# Antibody variants against a PqqD family protein

The antibody Fv covered a largely helical surface of a PqqD family protein from Eubacteriales, where hydrophobic side chains lay among charged ones. All structures and outcomes here were computed, and none was confirmed by experiment.

Target sequence: MSDRNKKSGNYLDRIPVRAEHILWTVEESGLVTLDVENRGIFHRFAQRFFHKPKISHIHLDPMGSFVWCLIDGSRDILNLSASVKERFGEEASPLYERLSKYFQVLHSYGFISFR

Starting Fv: VH: QVQLPESGPRLVKPSETLSLTCSVSGESISSSSSLWTWIRQHPGKGLEWIGNINHSGSTNYSPSLKTRLTISIDTSKNQFYLRLNSATAADTAVYYCARVSLRSDMGIPFFGGLDVWGQGTTVTVSS VL: DIVMTQSPLSLPVTPGEPASISCRSSQSLLDSDGLGSLDWYLQKPGQSPQLLIYLIKFRASGVPDRFSGSGSGTYFTLKISRVEAEDVGVYYCMQSLDDQITFGQGTKVEIK

Folding the sequences together gives this model.
């Protein structure tokens, strides 16, 4: 078992896995919508009192949809970034910062985990 | 560049209403990607969140102030307001308006923090 | 209510040395079923607060890379790798999970 994969490694070496409880759909265009169920009574109250747009459906843009669909539980983020750069070129700039943030936000929301 | 100057009376008598205005410039207050926020800081103390309001007038209030608190918005003037009824000496503080930024990248929304703050205005509640 | 507790409350520093501030939440900020945030703010003497770090670890625009944030669950840390004289002031952590915003009580960083 390698210690470098626990907490001291580069974030791009992490391997994302979609959380099984997240329902999602892919349109003919390739765009992904995540269906976020608001469970727990305190969460539902916070959504009501917070008065923000209800987070029932998260509409990923073309790049986010592309990355979401690439998550396979086997490739690390660095590997996925190569596919993003090939598909989107300069549109993805700054590539590593944006992908790291994308995965960190998804992880903090519980939409993914890491192996 | 977004700016959020606060204005209003600097001295308020006990039992009267504390009223403040935040004038927003550099951004339309009608933006659906911002929450307009009031925060205060008592003398020598830390920061205390009061409440926020979005472009549609929906509010969220601190539970400790909720019964005395009204936050409102006027999109035609690009301003939002704080009213705190039944003021006491405990309401003496520096009052800030601030913006909570709701950001998005790759279609994932996230809170971008209180990224713009006003300069603050001191309100004293005293006889 | 989520209570945010900072430690230490007073942190005398020598320029050039590292500094670390911790923030503990009364409930997990990462086990939420929704959107949440843990931020760090600096209030320099005589100034309004300014955003340093949002979402635990992302530096706001213009914030030097000597500032870093980390943590998960209920325990969070702001680190300054090499303190500079301009870094003095009061540091606040803040959570925005679910139904309200709460600040820590602040950590005053000052030159020894």
């Amino acid at each position: 078992m390698s210690d470098r994969n626990k907490k001291s490694g580069n974030y791009l070496d992490r391997i994302p896995v979609r959380a099984e409880h997240i329902l999602w759909t892919v349109e003919e265009s390739g765009l992904v919508t995540l269906d976020v169920e608001n469970r727990g009574i305190f969460h539902r109250f916070a959504q009501r009192f917070f008065h923000k747009p209800k987070i029932s459906h998260i509409h990923l843009d073309p790049m986010g949809s592309f990355v979401w669909c690439l998550i396979d539980g086997s490739r690390d983020i660095l590997n996925l970034s190569a596919s993003v750069k090939e598909r989107f070129g300069e549109e993805a700039s700054p590539l590593y910062e944006r992908l790291s943030k994308y995965f960190q936000v998804l992880h903090s929301y519980g939409f993914i985990s890491f192996r | 560049q977004v700016q959020l100057p606060e204005s209003g009376p600097r001295l308020v008598k006990p039992s009267e209403t504390l009223s403040l205005t935040c004038s927003v410039s550099g951004e339309s207050i009608s933006s659906s990607s911002s929450l307009w926020t009031w925060i205060r800081q008592h003398p020598g103390k830390g920061l205390e969140w009061i409440g926020n309001i979005n472009h549609s007038g929906s509010t969220n209030y601190s539970p400790s102030l909720k019964t005395r608190l009204t936050i409102s918005i006027d999109t035609s003037k690009n301003q939002f307001y704080l009213r705190l009824n039944s003021a006491t000496a405990a309401d003496t503080a520096v009052y800030y308006c601030a913006r909570v930024s709701l950001r998005s990248d790759m279609g994932i929304p996230f809170f971008g923090g209180l990224d713009v703050w006003g300069q603050g205005t001191t309100v004293t509640v005293s006889s | 209510d989520i209570v945010m507790t900072q430690s230490p409350l007073s942190l005398p520093v020598t320029p050039g040395e590292p500094a670390s501030i911790s923030c503990r939440s009364s409930q997990s900020l990462l086990d939420s079923d929704g959107l949440g945030s843990l931020d760090w703010y600096l209030q320099k003497p005589g100034q309004s607060p300014q955003l340093l770090i949002y979402l635990i670890k992302f530096r706001a625009s213009g914030v030097p890379d000597r500032f870093s944030g980390s943590g998960s669950g209920t325990y969070f840390t702001l680190k300054i790798s090499r303190v500079e004289a301009e870094d003095v002031g009061v540091y606040y952590c803040m959570q925005s999970l679910d139904d309200q915003i709460t600040f820590g009580q602040g950590t005053k960083v000052e030159i020894k």

Binder residues are marked HC (heavy chain) or LC (light chain), and unmarked residues belong to the target. Numbering is sequential along each chain.

In the starting design, the first lead, CDR-H3 supplied most contacts. HC Met106 and HC Ile108 lay on either side of HC Gly107 and both touched Tyr102, while HC Asp105 formed a salt bridge with Arg98. The light chain met Lys101 and Gln104.

## 1. HC 35 and LC 58

With phenylalanine in place of HC Leu35 and leucine in place of LC Phe58, the mutant came out behind in the prediction. The new CDR-H1 ring reached Phe49 and Phe50, but the pose shifted. In CDR-L2, the smaller leucine touched Lys101 without reaching Gln104, and LC Lys57 lost its hydrogen bond to Gln104. These losses may have outweighed the aromatic contacts.

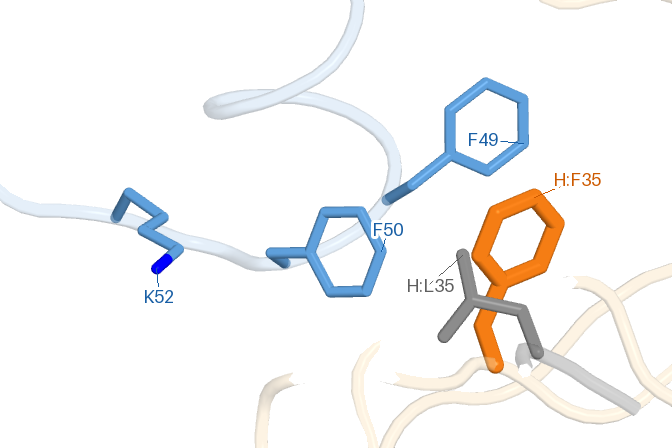
Phenylalanine in place of HC Leu35 near Phe49 and Phe50, with the old side chain gray, the new one orange and target residues blue. Throughout, dashed lines are the polar contacts of just the one model drawn; the text follows the consensus of the predictions, so the two can differ.

## 2. HC 107 and HC 111

Tyrosine in place of both HC Gly107 and HC Phe111 made the modelled interaction much weaker, and no reliable pose emerged. The phenylalanine had made no lasting contact, whereas the glycine had grazed the stretch from Ile58 to Asp61, where there was probably little room for a ring.

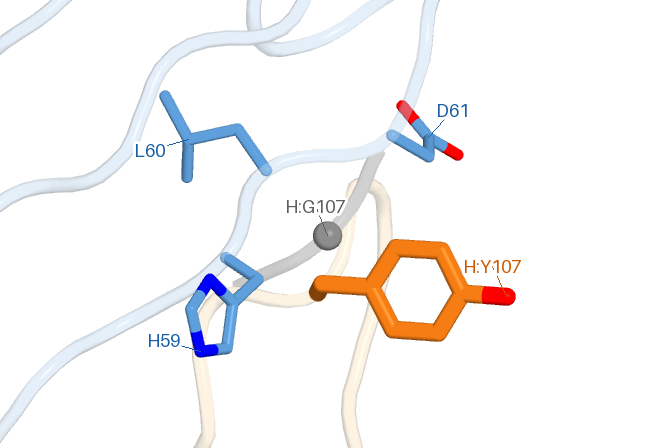
Tyrosine in place of HC Gly107 beside His59, Leu60 and Asp61.

## 3. LC 96 and LC 99

Leucine in place of LC Ser96 and serine in place of LC Asp99 left the prediction about level. The pose moved, but neither CDR-L3 position engaged the target consistently before or after.

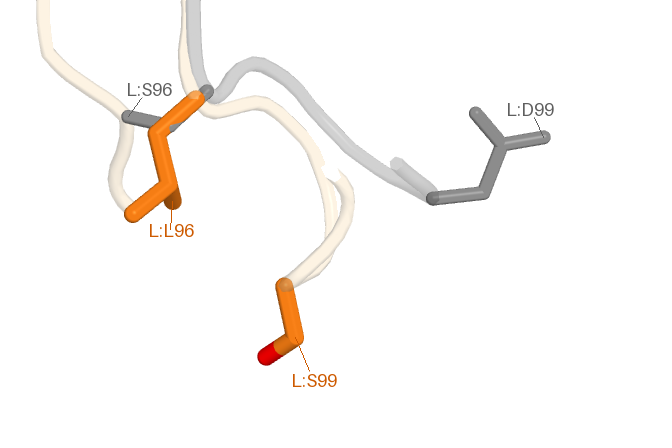
Leucine in place of LC Ser96 and serine in place of LC Asp99, with the old binder overlaid on the new pose and no target residue close enough to draw.

## 4. HC 106 and LC 58

A mutant with threonine in place of HC Met106 and glutamine in place of LC Phe58 fell far behind in the prediction. It could not be placed reliably on the target. The methionine had occupied a pocket lined by Met63, Gly64, Val67, Leu99 and Tyr102, which a short, polar threonine would probably fill poorly. Removing the LC ring from Lys101 and Gln104 may also have contributed.

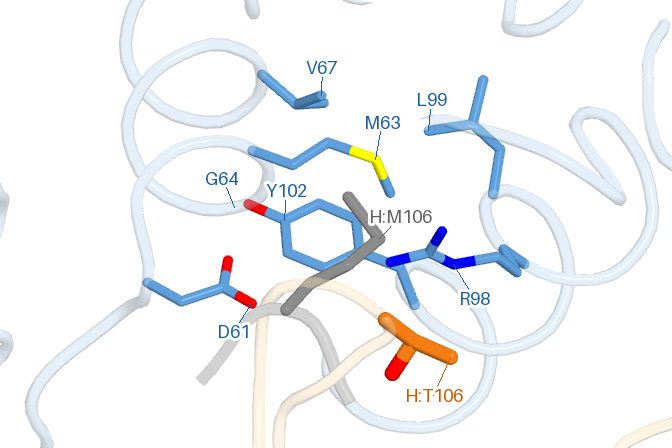
Threonine in place of HC Met106 among Met63, Val67, Leu99 and Tyr102.

## 5. HC 106 and HC 111

The modelled interaction got stronger with phenylalanine in place of HC Met106 and glutamate in place of HC Phe111. The ring occupied much the same pocket, touching Arg98 instead of Val67 and keeping the backbone hydrogen bond with Asp61. HC Gly107 now bonded to Asp61 too.

Unlike its predecessor, the glutamate engaged the target, forming a salt bridge with Arg48 and lying against Phe45 and Phe49. HC Val100 and HC Leu102 also reached Phe49 and Phe50, respectively. Either replacement could have driven the gain, and both were carried forward in the new lead.

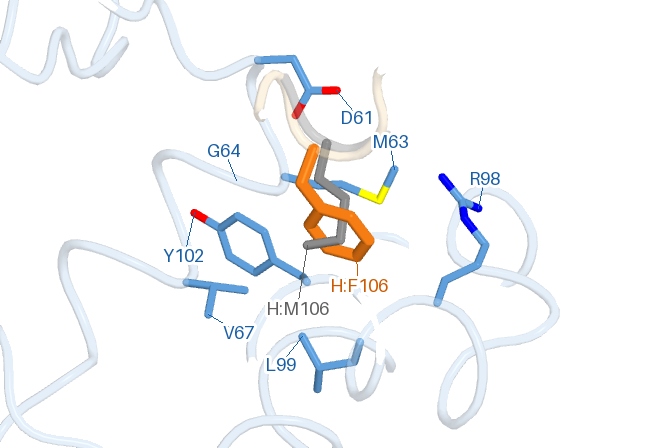
Phenylalanine in place of HC Met106 among Asp61, Met63, Arg98, Leu99 and Tyr102.

## 6. HC 35 and HC 101

Lysine in place of HC Leu35, with alanine in place of HC Ser101, came out behind the current lead in the prediction. The leucine had rested on Arg48 and Phe49, and the serine had brushed Phe49. Neither new residue held a contact, and HC Val100 and HC Leu102 lost their hold on the target's phenylalanines. A positive charge probably suited this aromatic, arginine-bearing patch poorly.

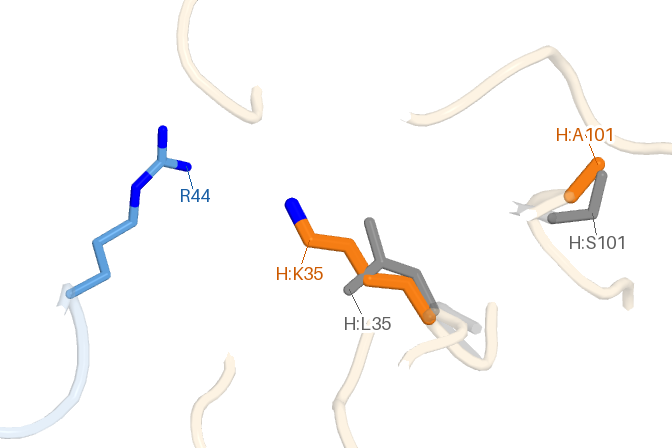
Lysine in place of HC Leu35 and alanine in place of HC Ser101, shown with Arg44 and with the old binder overlaid on the new pose.

## 7. HC 33 and LC 35

The modelled interaction was essentially unchanged by tyrosine in place of HC Ser33 and methionine in place of LC Leu35. The tyrosine lay against Phe50, where the serine had only skimmed Phe49, and the methionine added Gln104 to the leucine's contact with Ser108. These extra CDR-H1 and CDR-L1 contacts brought no net benefit.

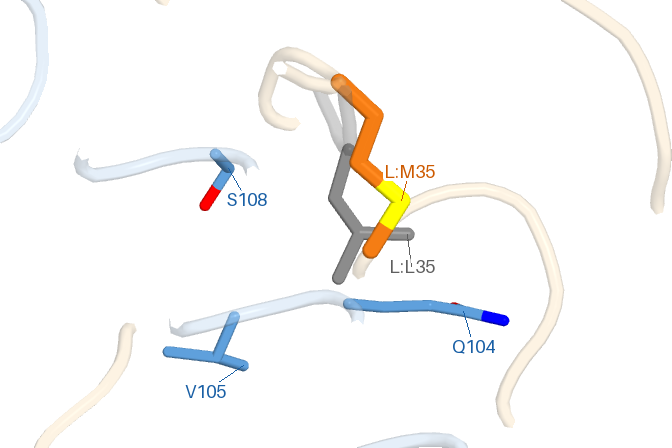
Methionine in place of LC Leu35 beside Gln104, Val105 and Ser108.

## 8. HC 100 and HC 108

Aspartate in place of HC Val100 and leucine in place of HC Ile108 put the mutant ahead in the prediction. The aspartate traded contact with Phe49 for salt bridges to Arg44 and Arg48, although LC Asp98 lost its hydrogen bond to Arg48. The leucine stayed against Tyr102, Val105, Leu106 and Tyr109, exchanging Ile58 and Phe111 for Leu60. Charge pairing seemed the likelier cause, but neither replacement was tested alone. This mutant became the current lead.

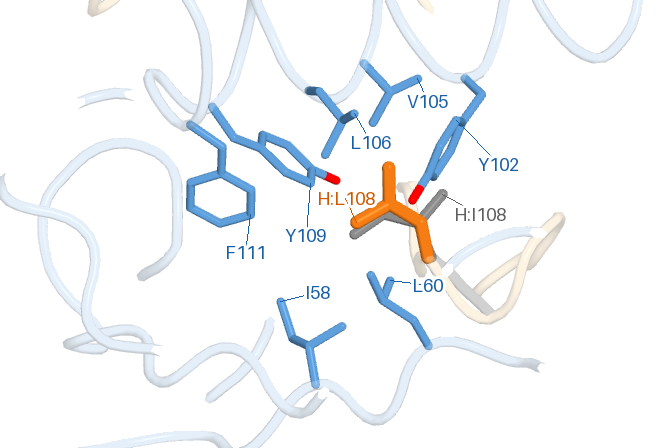
Leucine in place of HC Ile108 among Leu60, Tyr102, Val105, Leu106 and Tyr109.

## 9. HC 60 and HC 103

With serine in place of HC Asn60 and glutamate in place of HC Arg103, the modelled interaction got weaker. The CDR-H2 serine formed a hydrogen bond with Gln47, which the asparagine had only grazed, and LC Ser96 reached Arg44. HC 103 stayed clear of the target with either charge, so the contacts did not explain the decline.

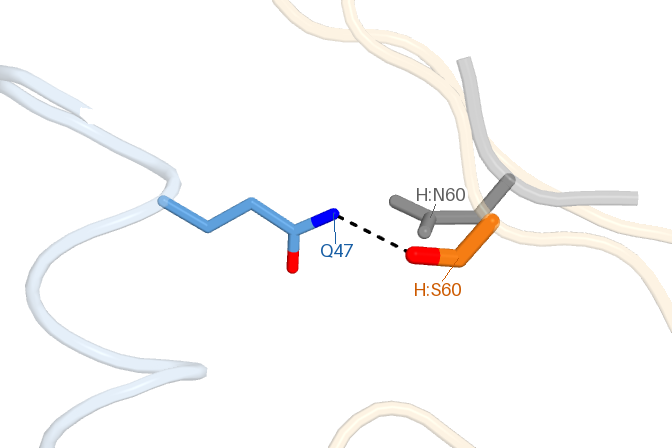
Serine in place of HC Asn60 beside Gln47.

## 10. HC 106 and HC 111

Valine in place of HC Phe106 and glutamine in place of HC Glu111 left the mutant far behind in the prediction. The valine sat outside the pocket, touching only Lys101, and the neutral glutamine lost the glutamate's salt bridges to Arg44 and Arg48. The pose shifted, separating HC Asp105 from Arg98, and HC Leu108 and HC Pro109 from Tyr109. Both pocket filling and charge pairing had gone, so their effects could not be separated.

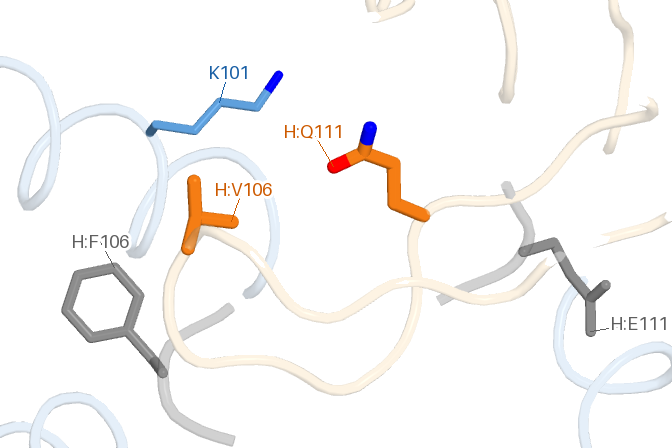
Valine in place of HC Phe106 and glutamine in place of HC Glu111, shown with Lys101 and with the old binder overlaid on the new pose.

## 11. HC 107 and LC 101

The modelled interaction became much weaker with valine in place of HC Gly107 and glutamine in place of LC Ile101. No dependable pose was found. The isoleucine had only brushed Arg44, whereas the glycine backbone had bonded to Asp61. As with tyrosine earlier, a side chain at HC 107 may have crowded the target or distorted the loop.

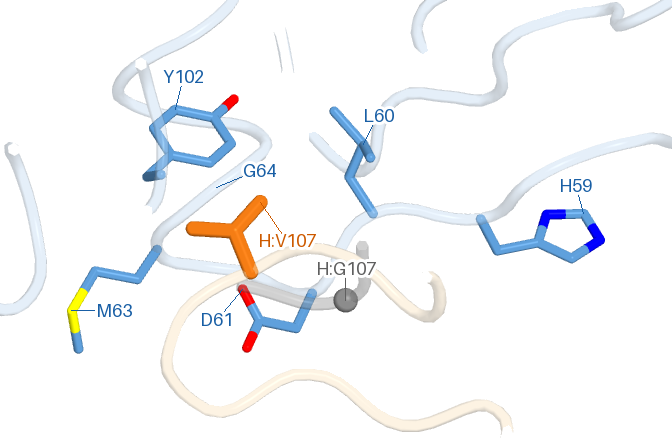
Valine in place of HC Gly107 near His59, Leu60, Asp61 and Tyr102.

## 12. HC 100 and HC 111

Glycine in place of HC Asp100, combined with tyrosine in place of HC Glu111, came out far behind in the prediction. Both acids had paired with Arg44 and Arg48. The tyrosine lay against Phe45 and Phe49, and LC Asp98 picked up a salt bridge with Arg44, but these apparently could not substitute for the CDR-H3 charges.

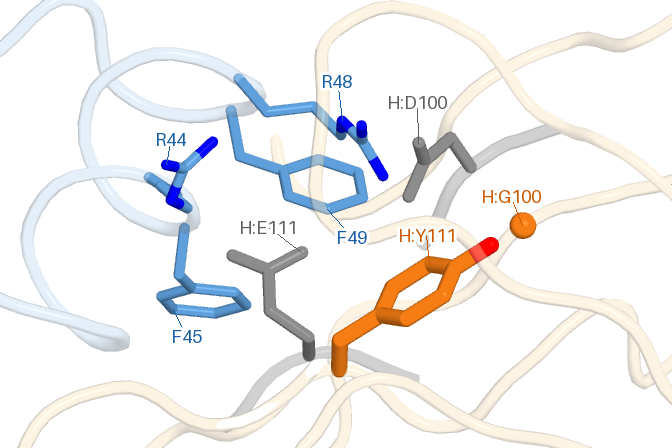
Glycine in place of HC Asp100 and tyrosine in place of HC Glu111 near Arg44, Phe45, Arg48 and Phe49.

## 13. HC 29, HC 60 and LC 30

Valine in place of HC Ile29, serine in place of HC Asn60 and valine in place of LC Leu30 left the modelled interaction about the same. None of the new residues made a lasting contact, and only a glancing touch on Gln47 was lost. This hinted that the charge reversal at HC 103, rather than the serine, had set back mutant 9.

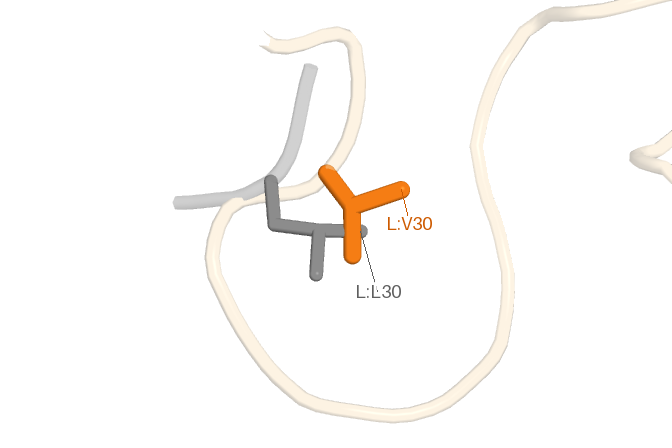
Valine in place of LC Leu30, with no target residue close enough to draw.

## 14. HC 33, HC 106 and HC 108

Lysine in place of HC Ser33, tyrosine in place of HC Phe106 and glutamate in place of HC Leu108 greatly weakened the modelled interaction. The tyrosine still filled the pocket and bonded to the Leu99 backbone, but the lysine lost the serine's hydrogen bond to Arg48. The glutamate left the leucine's hydrophobic site, plausibly because burying a charge there was costly. In the shifted pose, HC Asp105 abandoned Arg98 and approached the like-charged Asp61.

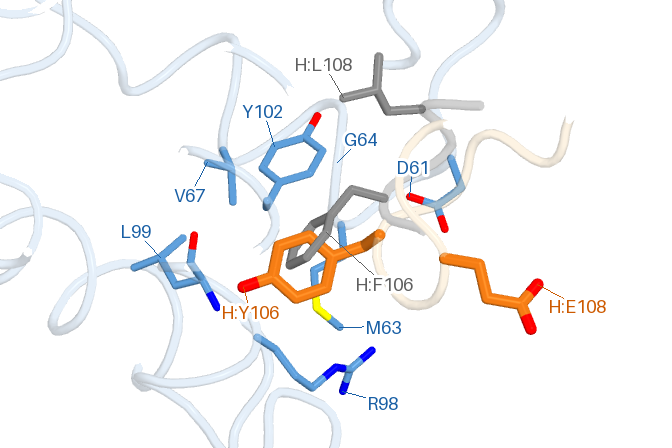
Tyrosine in place of HC Phe106 and glutamate in place of HC Leu108, shown with Asp61, Met63, Leu99 and Tyr102.

## 15. HC 29, HC 54 and HC 60

With valine in place of HC Ile29, arginine in place of HC Asn54 and serine in place of HC Asn60, the mutant came out ahead in the prediction and was retained. In CDR-H2, HC Asn54 had bonded to the Gln47 backbone and touched Arg48. The longer arginine formed hydrogen bonds with His51 and the backbone of Arg48 and Phe49, and HC Ser58 also bonded to His51. The valine and the new serine made little or no contact and had appeared in the neutral mutant 13, so the arginine was the probable cause.

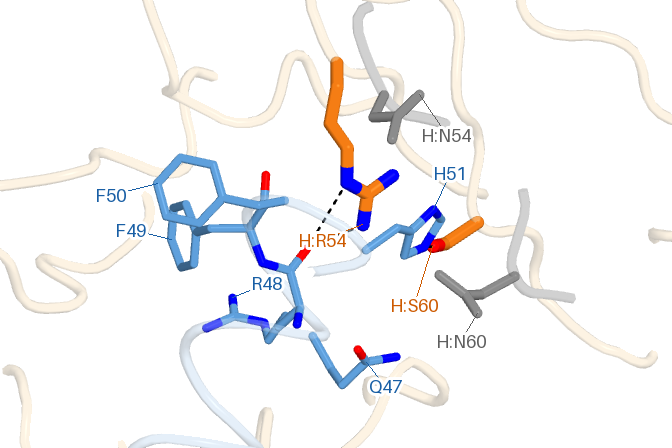
Arginine in place of HC Asn54 and serine in place of HC Asn60 near Gln47, Arg48, Phe49 and His51.

## Final design and target preferences

Mutant 15 was the best design overall and came out far ahead of the start, with a confidently predicted interface. It combined the replacements of mutants 5, 8 and 15, all in the heavy chain.

Final Fv: VH: QVQLPESGPRLVKPSETLSLTCSVSGESVSSSSSLWTWIRQHPGKGLEWIGNIRHSGSTSYSPSLKTRLTISIDTSKNQFYLRLNSATAADTAVYYCARDSLRSDFGLPFEGGLDVWGQGTTVTVSS VL: DIVMTQSPLSLPVTPGEPASISCRSSQSLLDSDGLGSLDWYLQKPGQSPQLLIYLIKFRASGVPDRFSGSGSGTYFTLKISRVEAEDVGVYYCMQSLDDQITFGQGTKVEIK

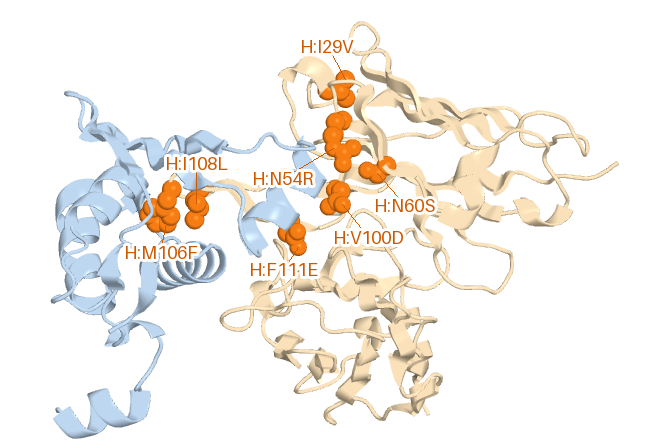
The final complex, with the target pale blue, the binder pale orange and the side chains that differ from the start as orange spheres.

Because replacements came in groups, preferences at single positions remained inferences. The predictions favored a CDR-H3 that spanned two regions. Around Tyr102, they favored a large hydrophobic residue such as phenylalanine at HC 106, glycine at HC 107 and an aliphatic residue at HC 108, with HC Asp105 paired to Arg98. Around Arg48, they favored acids at HC 100 and HC 111, leucines at HC 35 and HC 102 against the target's phenylalanines, and arginine at HC 54 reaching the backbone and His51. The light chain supported this arrangement at Lys101 and Gln104.

The predictions argued against short, branched residues at HC 106, added bulk at HC 107, a charge at HC 35 or HC 108, removal of the acids facing Arg48, and loss of the ring at LC 58.